An antibody Fv against a clostridial ArsR regulatory protein

How does an antibody hold a surface crowded with charges of both signs? That is the problem posed by this site on an ArsR regulatory protein from Clostridia. Arginines lie among aspartates and glutamates, with a glycine-rich loop and some aromatic side chains nearby. Any polar group buried here gives up water and needs a partner in return.

The target sequence, which may be one domain of the protein: MGNDIFALQAGILKALGHPTRIRIVEQLRGGERCVCEIMADIGLEQSNTSQHLAVLKRAGVLGSRKDGMRVMYWVRRPEVFGMMDILREMLTRQAREQLRLLGRE

The starting Fv: VH: QVQLQQSGAEVKKPGESLKISCEASGYTYTNFWIGWVRQMPGKGLEWMGIIYLGTGLIRYSPPFQGQVTITADRSITTAYLEWSSLKASDTAMYYCAREPSYGKISGMDPWGQGTLVTVSS VL: DIQMTQSPDSLAVSLGERATINCESSQTVLVHSSGKDGLAWYQQKPGQPPKLLISWASTRASGVPDRFSGSGSGTSFTLTISSLQAEDVAVYYCQQSKQVPRTFGQGTRLEIK

Structure prediction before any mutation:
């Protein structure tokens, strides 16, 4: 495919570029969940949560399906969890190095 | 080659607290789940819950929600299973097991050796 | 929650013969992100922790002999031991990992006839 890979990468990164959306993704690490469960975990009202879910779904990060009266969400690309893990590992290394250089811990 | 080492067998009385451990070794980062599985004497396997060591995210099976507490110390890559007040019905073998991130397998591998908890008067 | 029901509860099979254990889930266990069934099989010998045999319904775990195979899809799954060995005496469990809580089947005890 002659697609612009940089534009595709940027689309996913823009969708993930919000603390609330990162928290939503992390809540889905164990499998699909409904909007009500996601709301309870992140402490936001339904309309705000739905706006963030829409951003993630439009970017192709999340999939959704109806289950009766509930809408279930899951992460379509499990590699997104790997991105989150790599970022956390990078930040943890940076924090440890700063502590070592300061000689305090 | 991740290995899971559990704390030793426990003999306790009803009403006592207990915290058992599951230490992971042979890893570089904490990007996996540790799950706890109960096996009562002569019975099958019961999935109790999991904790993601990377973030501390916890998920319980409903019968165990509020009955036990799963925690972790990510600095030493150790998960814990804790009771505030043991009952005789808590007598069982308790296994920990790893569930890898990213869906590499559907299941749990490796497993710890188990911790036998005996609760009797 | 997804219920997992194994059959039979126990069976006895002669050495070198085929053993077949069935597992049925109360709903599909297809994991949408992977396109595979979130179904695992475990072997548990007396006094030992469970050992993963099969993941994704049909993929043998590392170090598992070729005589073990998994098959099925949707809600119906089968573990087959093509030529039973003495060391295969154990209790076998299926497990779904499509959703939380993960759930195990009740177990199938396999003995030598």
């Amino acid at each position: 495919m002659g697609n612009d890979i940089f534009a595709l990468q940027a689309g996913i990164l823009k969708a993930l570029g919000h603390p609330t959306r990162i928290r939503i993704v992390e809540q889905l690490r164990g499998g699909e969940r409904c909007v009500c469960e996601i709301m309870a975990d992140i402490g936001l009202e339904q309309s705000n949560t739905s706006q963030h879910l829409a951003v993630l779904k439009r970017a192709g990060v999340l999939g959704s399906r109806k289950d009766g009266m509930r809408v279930m969400y899951w992460v379509r690309r499990p590699e997104v969890f790997g991105m989150m893990d790599i970022l956390r590992e990078m930040l943890t290394r940076q924090a440890r190095e700063q502590l070592r250089l300061l000689g305090r811990e | 080659q991740v290995q899971l080492q559990q704390s030793g067998a426990e003999v306790k009385k009803p009403g006592e607290s207990l915290k058992i451990s599951c230490e992971a070794s042979g890893y570089t980062y904490t990007n996996f789940w540790i799950g706890w599985v109960r096996q009562m004497p002569g019975k099958g396997l019961e999935w109790m819950g999991i904790i993601y060591l990377g973030t501390g995210l916890i998920r319980y099976s409903p019968p165990f929600q509020g009955q036990v507490t799963i925690t972790a110390d990510r600095s030493i890559t150790t998960a814990y299973l804790e009771w505030s007040s043991l009952k005789a019905s808590d007598t069982a073998m308790y296994y920990c097991a790893r569930e890898p991130s990213y869906g590499k397998i559907s299941g749990m591998d490796p497993w710890g050796q188990g911790t036998l908890v005996t609760v009797s008067s | 929650d997804i219920q997992m029901t194994q059959s039979p509860d126990s069976l006895a099979v002669s050495l070198g013969e085929r053993a077949t254990i069935n597992c049925e889930s109360s709903q599909t266990v297809l994991v949408h992100s992977s396109g595979k069934d979130g179904l695992a099989w475990y072997q548990q010998k007396p006094g030992q922790p469970p050992k993963l045999l099969i993941s994704w319904a049909s993929t043998r775990a590392s170090g598992v002999p070729d005589r073990f195979s998994g098959s099925g899809s949707g809600t119906s799954f089968t573990l087959t031991i093509s030529s039973l060995q003495a060391e295969d005496v154990a209790v076998y469990y299926c497990q779904q990992s499509k959703q939380v809580p993960r759930t195990f089947g009740q177990g199938t005890r396999l003995e030598i006839k």

Our structures and outcomes all come from computation, and none has been checked by experiment. Numbering runs sequentially along each chain, rather than by an antibody scheme. H: and L: mark the binder's heavy and light chains, and residues without a prefix belong to the target.

At the start, the heavy chain faces Arg29 and the helix bearing Asp85, Arg88 and Glu89, while the light chain reaches Arg65 and Trp74. Both meet Gly30. We compare each variant with the working design, the best one so far.

Swapping in L:K98Y is predicted to leave the Fv about as good a binder as before. This CDR-L3 lysine sits near Arg65, a like charge. Tyrosine removes that pairing and lies against Glu32, making a hydrogen bond to it. That sounds attractive, but an exposed hydrogen bond may do little more than replace one to water. We keep the lysine.

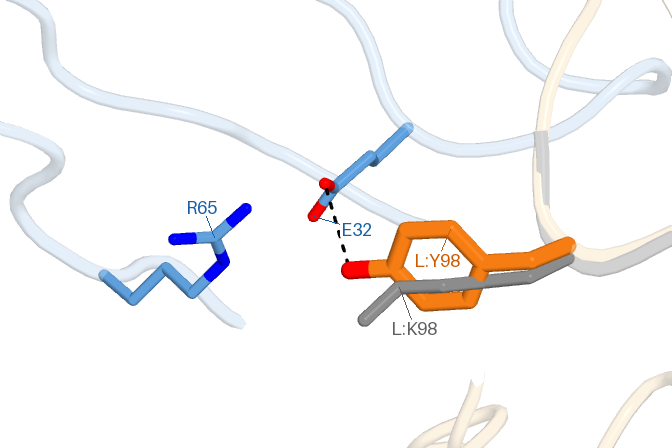
L:K98Y beside Glu32 and Arg65, with the old side chain in gray, the new one in orange and target residues in blue. Only one of the repeated predictions is pictured each time, with dashes for its possible hydrogen bonds; the text follows the consensus of the predictions, so the two can differ.

With H:R59G, the binder appears in the model to bind far less tightly. In CDR-H2, H:Arg59 forms a salt bridge with Asp41, hydrogen-bonds to the side chain and backbone of Gln27, and rests against Arg33 despite their shared charge. Glycine has no side chain to do any of this, and the variant cannot be placed reliably on the target. The arginine stays.

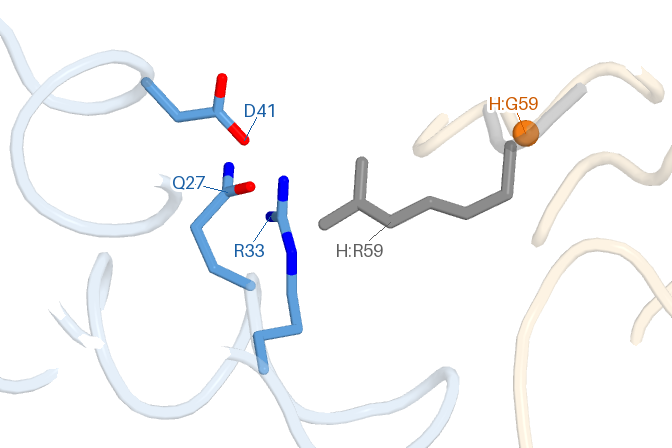
The site of H:R59G, with Gln27, Arg33 and Asp41.

According to the structural model, H:N31R increases binding. The asparagine in CDR-H1 touches Asp85 and hydrogen-bonds to Glu89. Arginine keeps the Asp85 contact and makes a salt bridge with Glu89, so a positive charge beside these acids is the likely benefit. Nearby, H:Tyr52 settles against Asp85 and H:Tyr29 loses touch with Glu89. This variant becomes the working design.

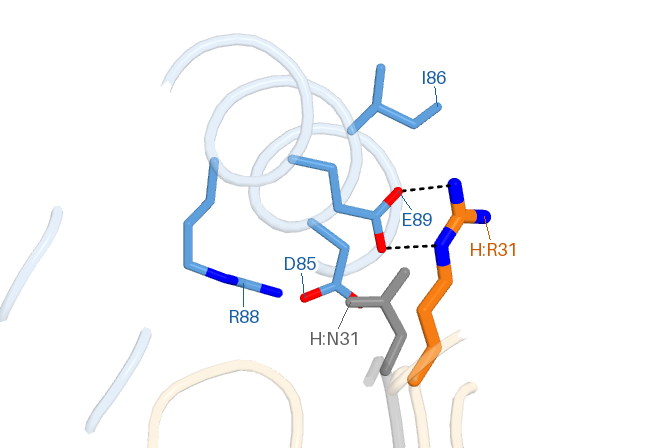
H:N31R alongside Asp85, Ile86, Arg88 and Glu89.

Under H:G54H, the interface is expected to become much weaker. This CDR-H2 glycine hydrogen-bonds to Arg88 through its backbone. Histidine loses that bond, although it bonds to the backbone of Asp85 and touches Asp85, Arg88 and Glu89. The framework residue H:Arg74 also comes near the like charge of Arg88. The added contacts apparently cannot make up for disturbing the close backbone approach, and we keep glycine.

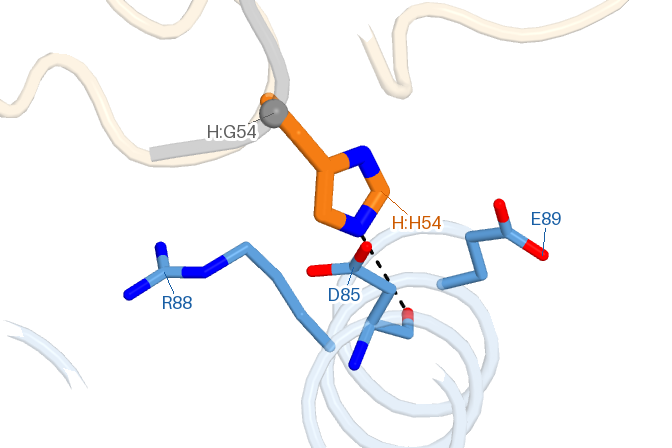
H:G54H with Asp85, Arg88 and Glu89.

According to the prediction, the H:Y52E variant binds far worse than the working design. The tyrosine, also in CDR-H2, lies against Arg29 and Asp85 and hydrogen-bonds to both. With glutamate, no dependable binding arrangement emerges. A carboxylate might suit Arg29, but it would probably repel Asp85, and it supplies neither the ring nor the donor hydroxyl. Tyrosine remains.

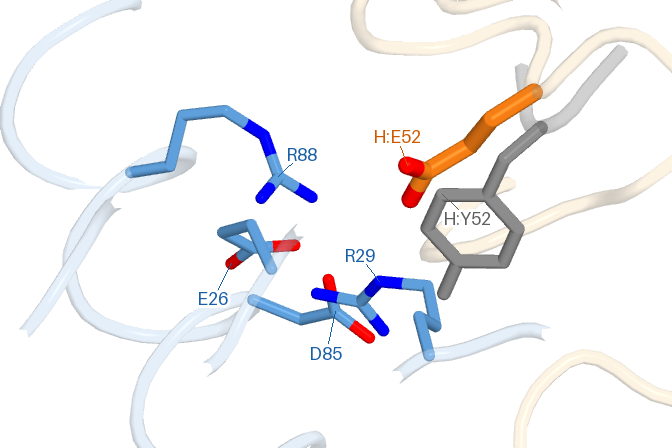
H:Y52E laid onto the earlier design's pose, near Glu26, Arg29, Asp85 and Arg88.

Swapping in L:H32E should, by the model, leave an equally good binder. The CDR-L1 histidine touches Arg65 and Trp74 and, in the working design, hydrogen-bonds to Arg65. Glutamate makes a salt bridge to that arginine and still touches Trp74. The cost of taking water from a carboxylate may cancel what the charge pair earns, so histidine stays in place.

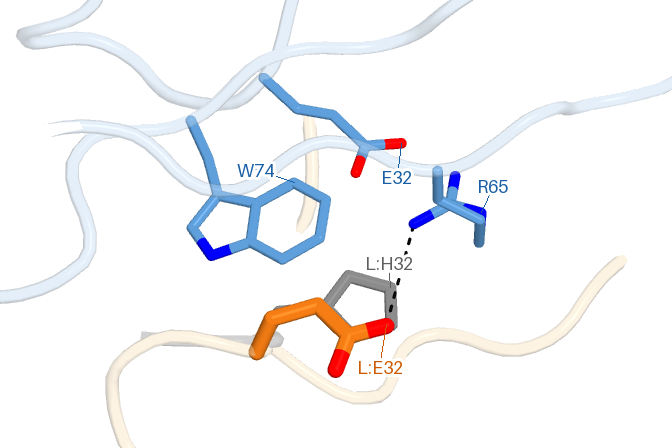
L:H32E with the target's Glu32, Arg65 and Trp74.

With L:K98H, the modelled binder appears to bind just as tightly. In the current structure the lysine has a salt bridge to Glu32 as well as its unfavorable neighbor Arg65. Histidine gives up both for a hydrogen bond and close contact with Glu32. As with tyrosine, gains and losses seem to balance, and we leave lysine there.

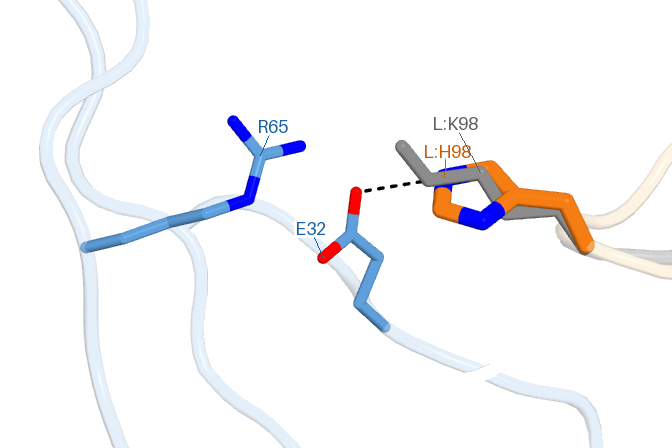
L:K98H near Glu32 and Arg65.

In the structural model, L:R102L sharply decreases binding. This CDR-L3 arginine donates a hydrogen bond to the backbone of Gly30. A leucine side chain cannot donate one, and the model no longer settles on a convincing complex. The bond may be an anchor, though arginine could also support the neighboring antibody loops. We retain it.

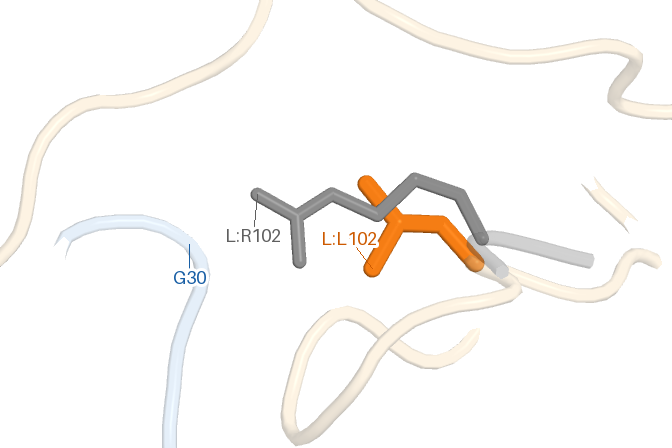
L:R102L and the target's Gly30.

Under H:L53P, the predicted interface becomes stronger. Neither leucine nor proline at this CDR-H2 position makes lasting contact with the target. The change shows up in CDR-H3, where H:Tyr102 gives up its Gly82 contact and its hydrogen bond to Asp85. It now lies against Gly30 and Gly31 and makes a backbone-to-backbone hydrogen bond with Arg29. Proline restricts the backbone and may steady its own loop, but the contacts do not show how this reaches CDR-H3. We carry it forward.

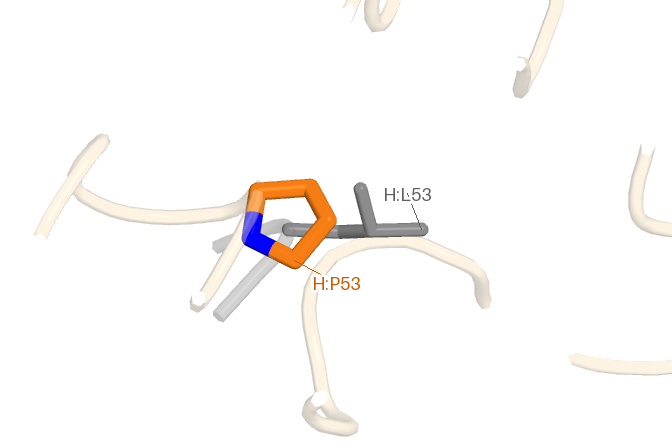
H:L53P, with no target residue close enough to be drawn.

The prediction has the H:Y102M variant binding worse than the working design. Besides its backbone bond to Arg29, the tyrosine now contacts Gly30, Gly31, Trp74 and Phe81. Methionine touches only Gly82, and L:Lys98 loses a contact with Glu32. A flat ring probably seats this loop against glycines and aromatics better than a flexible chain can. We stay with tyrosine.

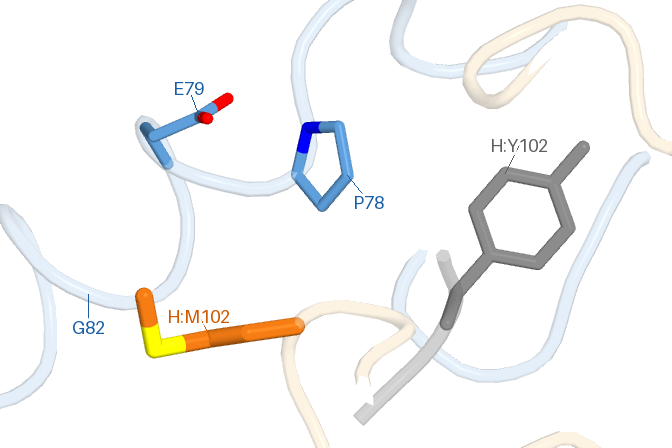
H:Y102M with Pro78, Glu79 and Gly82, the old binder laid onto the new pose.

Swapping in H:R31E is expected to leave a weaker binder. Glutamate still touches Asp85, but the salt bridge to Glu89 is gone, and H:Arg74 comes close to the like-charged Arg96. Putting an acid among acids is the likely problem, which fits the earlier gain from arginine. H:Arg31 is kept.

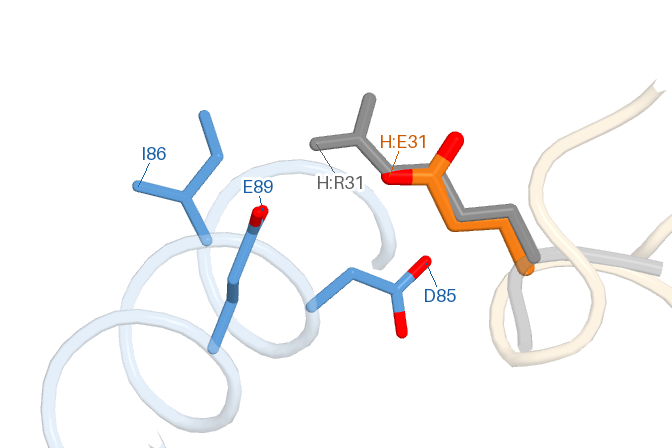
H:R31E next to Asp85, Ile86 and Glu89.

With H:G54K, the binder is predicted to hold the target far less tightly. Lysine finds a salt bridge with Glu89, but the backbone bond to Arg88 disappears. H:Tyr102 also loses its bond to Arg29 and its contacts with Gly30 and Trp74. Even a well-matched charge seems unable to pay for a disturbed fit, and glycine remains.

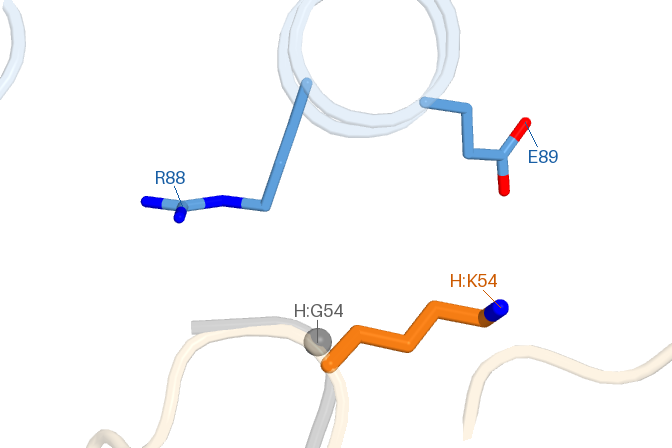
H:G54K with Arg88 and Glu89.

According to the model, H:R59D greatly decreases binding. Aspartate is too short to copy the arginine's bonds to Gln27, and it offers a negative charge where Asp41 had a positive partner. We might imagine Arg33 welcoming it, but no reliable complex is found. Together with the glycine result, this suggests that arginine's reach and bonding outweigh any repulsion from Arg33. It stays.

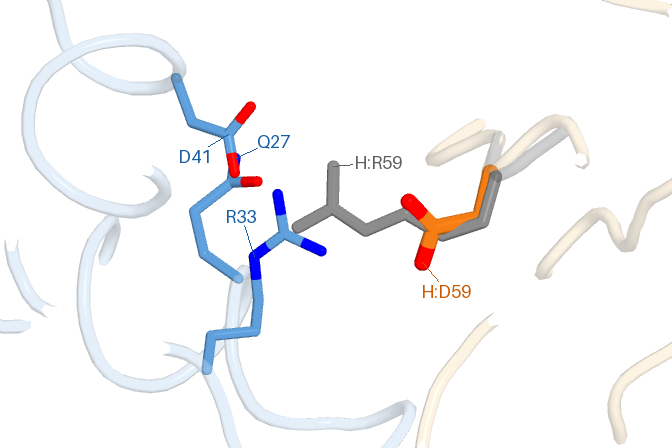
H:R59D laid onto the earlier design's pose, with Gln27, Arg33 and Asp41.

Under H:W33F, the computed interface becomes stronger. Both aromatic side chains at this CDR-H1 position rest against Arg29 and Gly30. With phenylalanine, H:Ser101 gains close contact with Arg29, while H:Tyr102 loses its contact with Gly30. The smaller ring may let the neighbors settle better while still presenting a flat face. This becomes the working design.

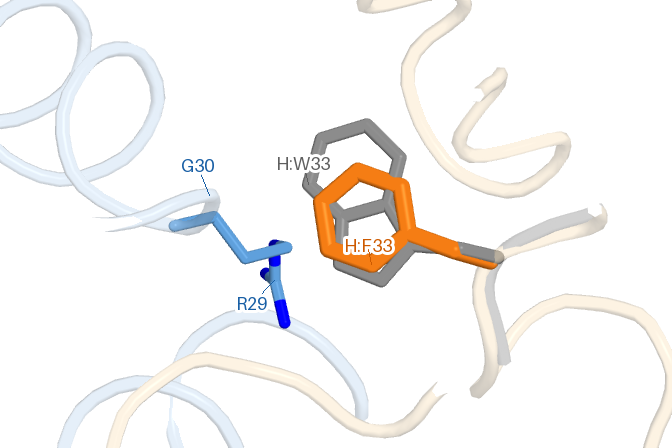
H:W33F against Arg29 and Gly30.

By the prediction, the H:R31K variant binds worse than the working design. Lysine keeps both the Asp85 contact and the Glu89 salt bridge, so the contacts alone do not explain the loss. Arginine's broad guanidinium group may offer better hydrogen-bond geometry. Positive charge is apparently only part of the requirement, and we keep arginine.

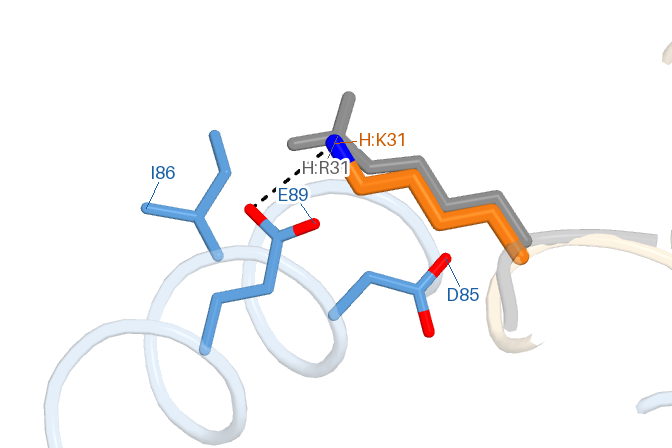
H:R31K beside Asp85, Ile86 and Glu89.

Swapping in H:F33M leaves what is predicted to be a weaker binder. Methionine still touches Arg29 and Gly30, while at Arg88 a hydrogen bond from H:Tyr52 appears and a contact from H:Thr55 is lost. Since phenylalanine outdoes both tryptophan and methionine, the position seems to favor a compact, rigid ring. Phenylalanine stays.

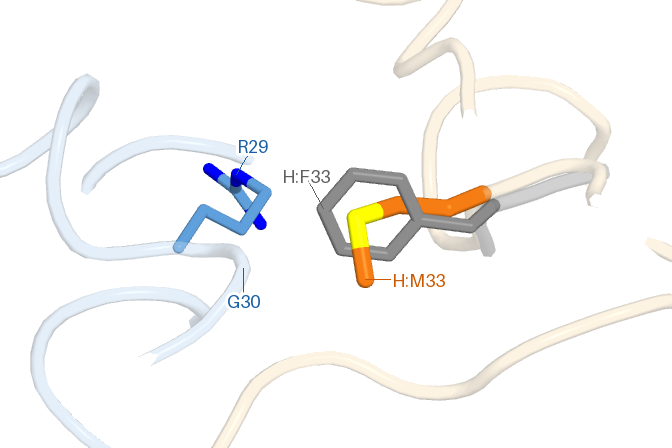
H:F33M with Arg29 and Gly30.

With H:G54I, the modelled binder appears to bind much less tightly. Isoleucine touches Arg88 but loses the backbone bond to it. H:Tyr102 shifts toward Phe81 and Gly82, leaving Gly31 and its bond to Arg29, and H:Ser101 loses contact with Phe81. Aromatic, charged and aliphatic replacements all do badly here, which suggests a need for glycine's small size or backbone freedom. We keep it.

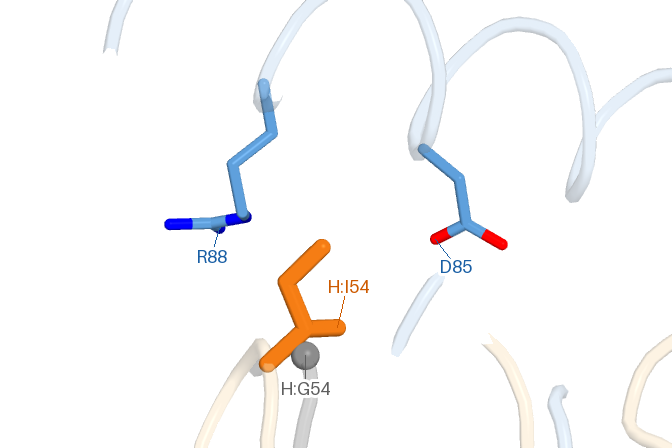
H:G54I near Asp85 and Arg88.

The best design overall is therefore H:N31R/H:W33F/H:L53P. It is predicted to bind far better than the starting Fv, and its interface is modelled with confidence.

Its sequence: VH: QVQLQQSGAEVKKPGESLKISCEASGYTYTRFFIGWVRQMPGKGLEWMGIIYPGTGLIRYSPPFQGQVTITADRSITTAYLEWSSLKASDTAMYYCAREPSYGKISGMDPWGQGTLVTVSS VL: DIQMTQSPDSLAVSLGERATINCESSQTVLVHSSGKDGLAWYQQKPGQPPKLLISWASTRASGVPDRFSGSGSGTSFTLTISSLQAEDVAVYYCQQSKQVPRTFGQGTRLEIK

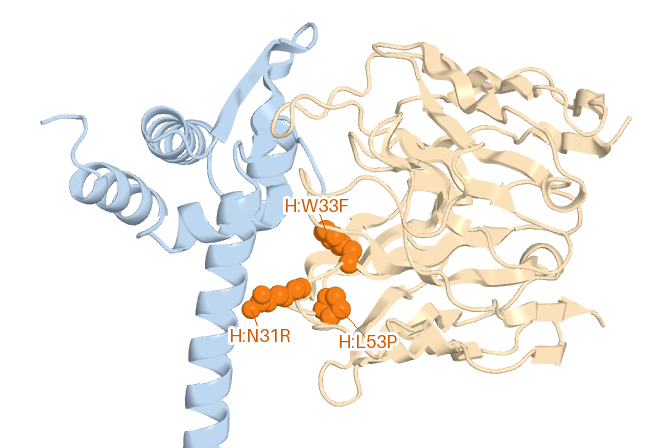
The final complex, with the target in pale blue, the binder in pale orange and the side chains that differ from the start as orange spheres.

So what does this target want? The predictions favor arginine at H:31 for Glu89, at H:59 for Asp41 and Gln27, and at L:102 for the Gly30 backbone. Around Arg29 they favor rings: phenylalanine at H:33, tyrosine at H:52 to bridge to Asp85, and tyrosine at H:102 to lie against Gly31 and Trp74. In CDR-H2 they favor proline at H:53, presumably for loop shape, and glycine at H:54, whose backbone meets Arg88. L:32 and L:98 tolerate the alternatives tried, with no predicted gain.

The predictions argue against bulk at H:54, acids at H:31, H:52 or H:59, methionine in place of the rings at H:33 and H:102, and removing the key arginines, even for lysine at H:31. On this charged surface, they favor a new salt bridge only where the surrounding fit is preserved, and even there it does not always help.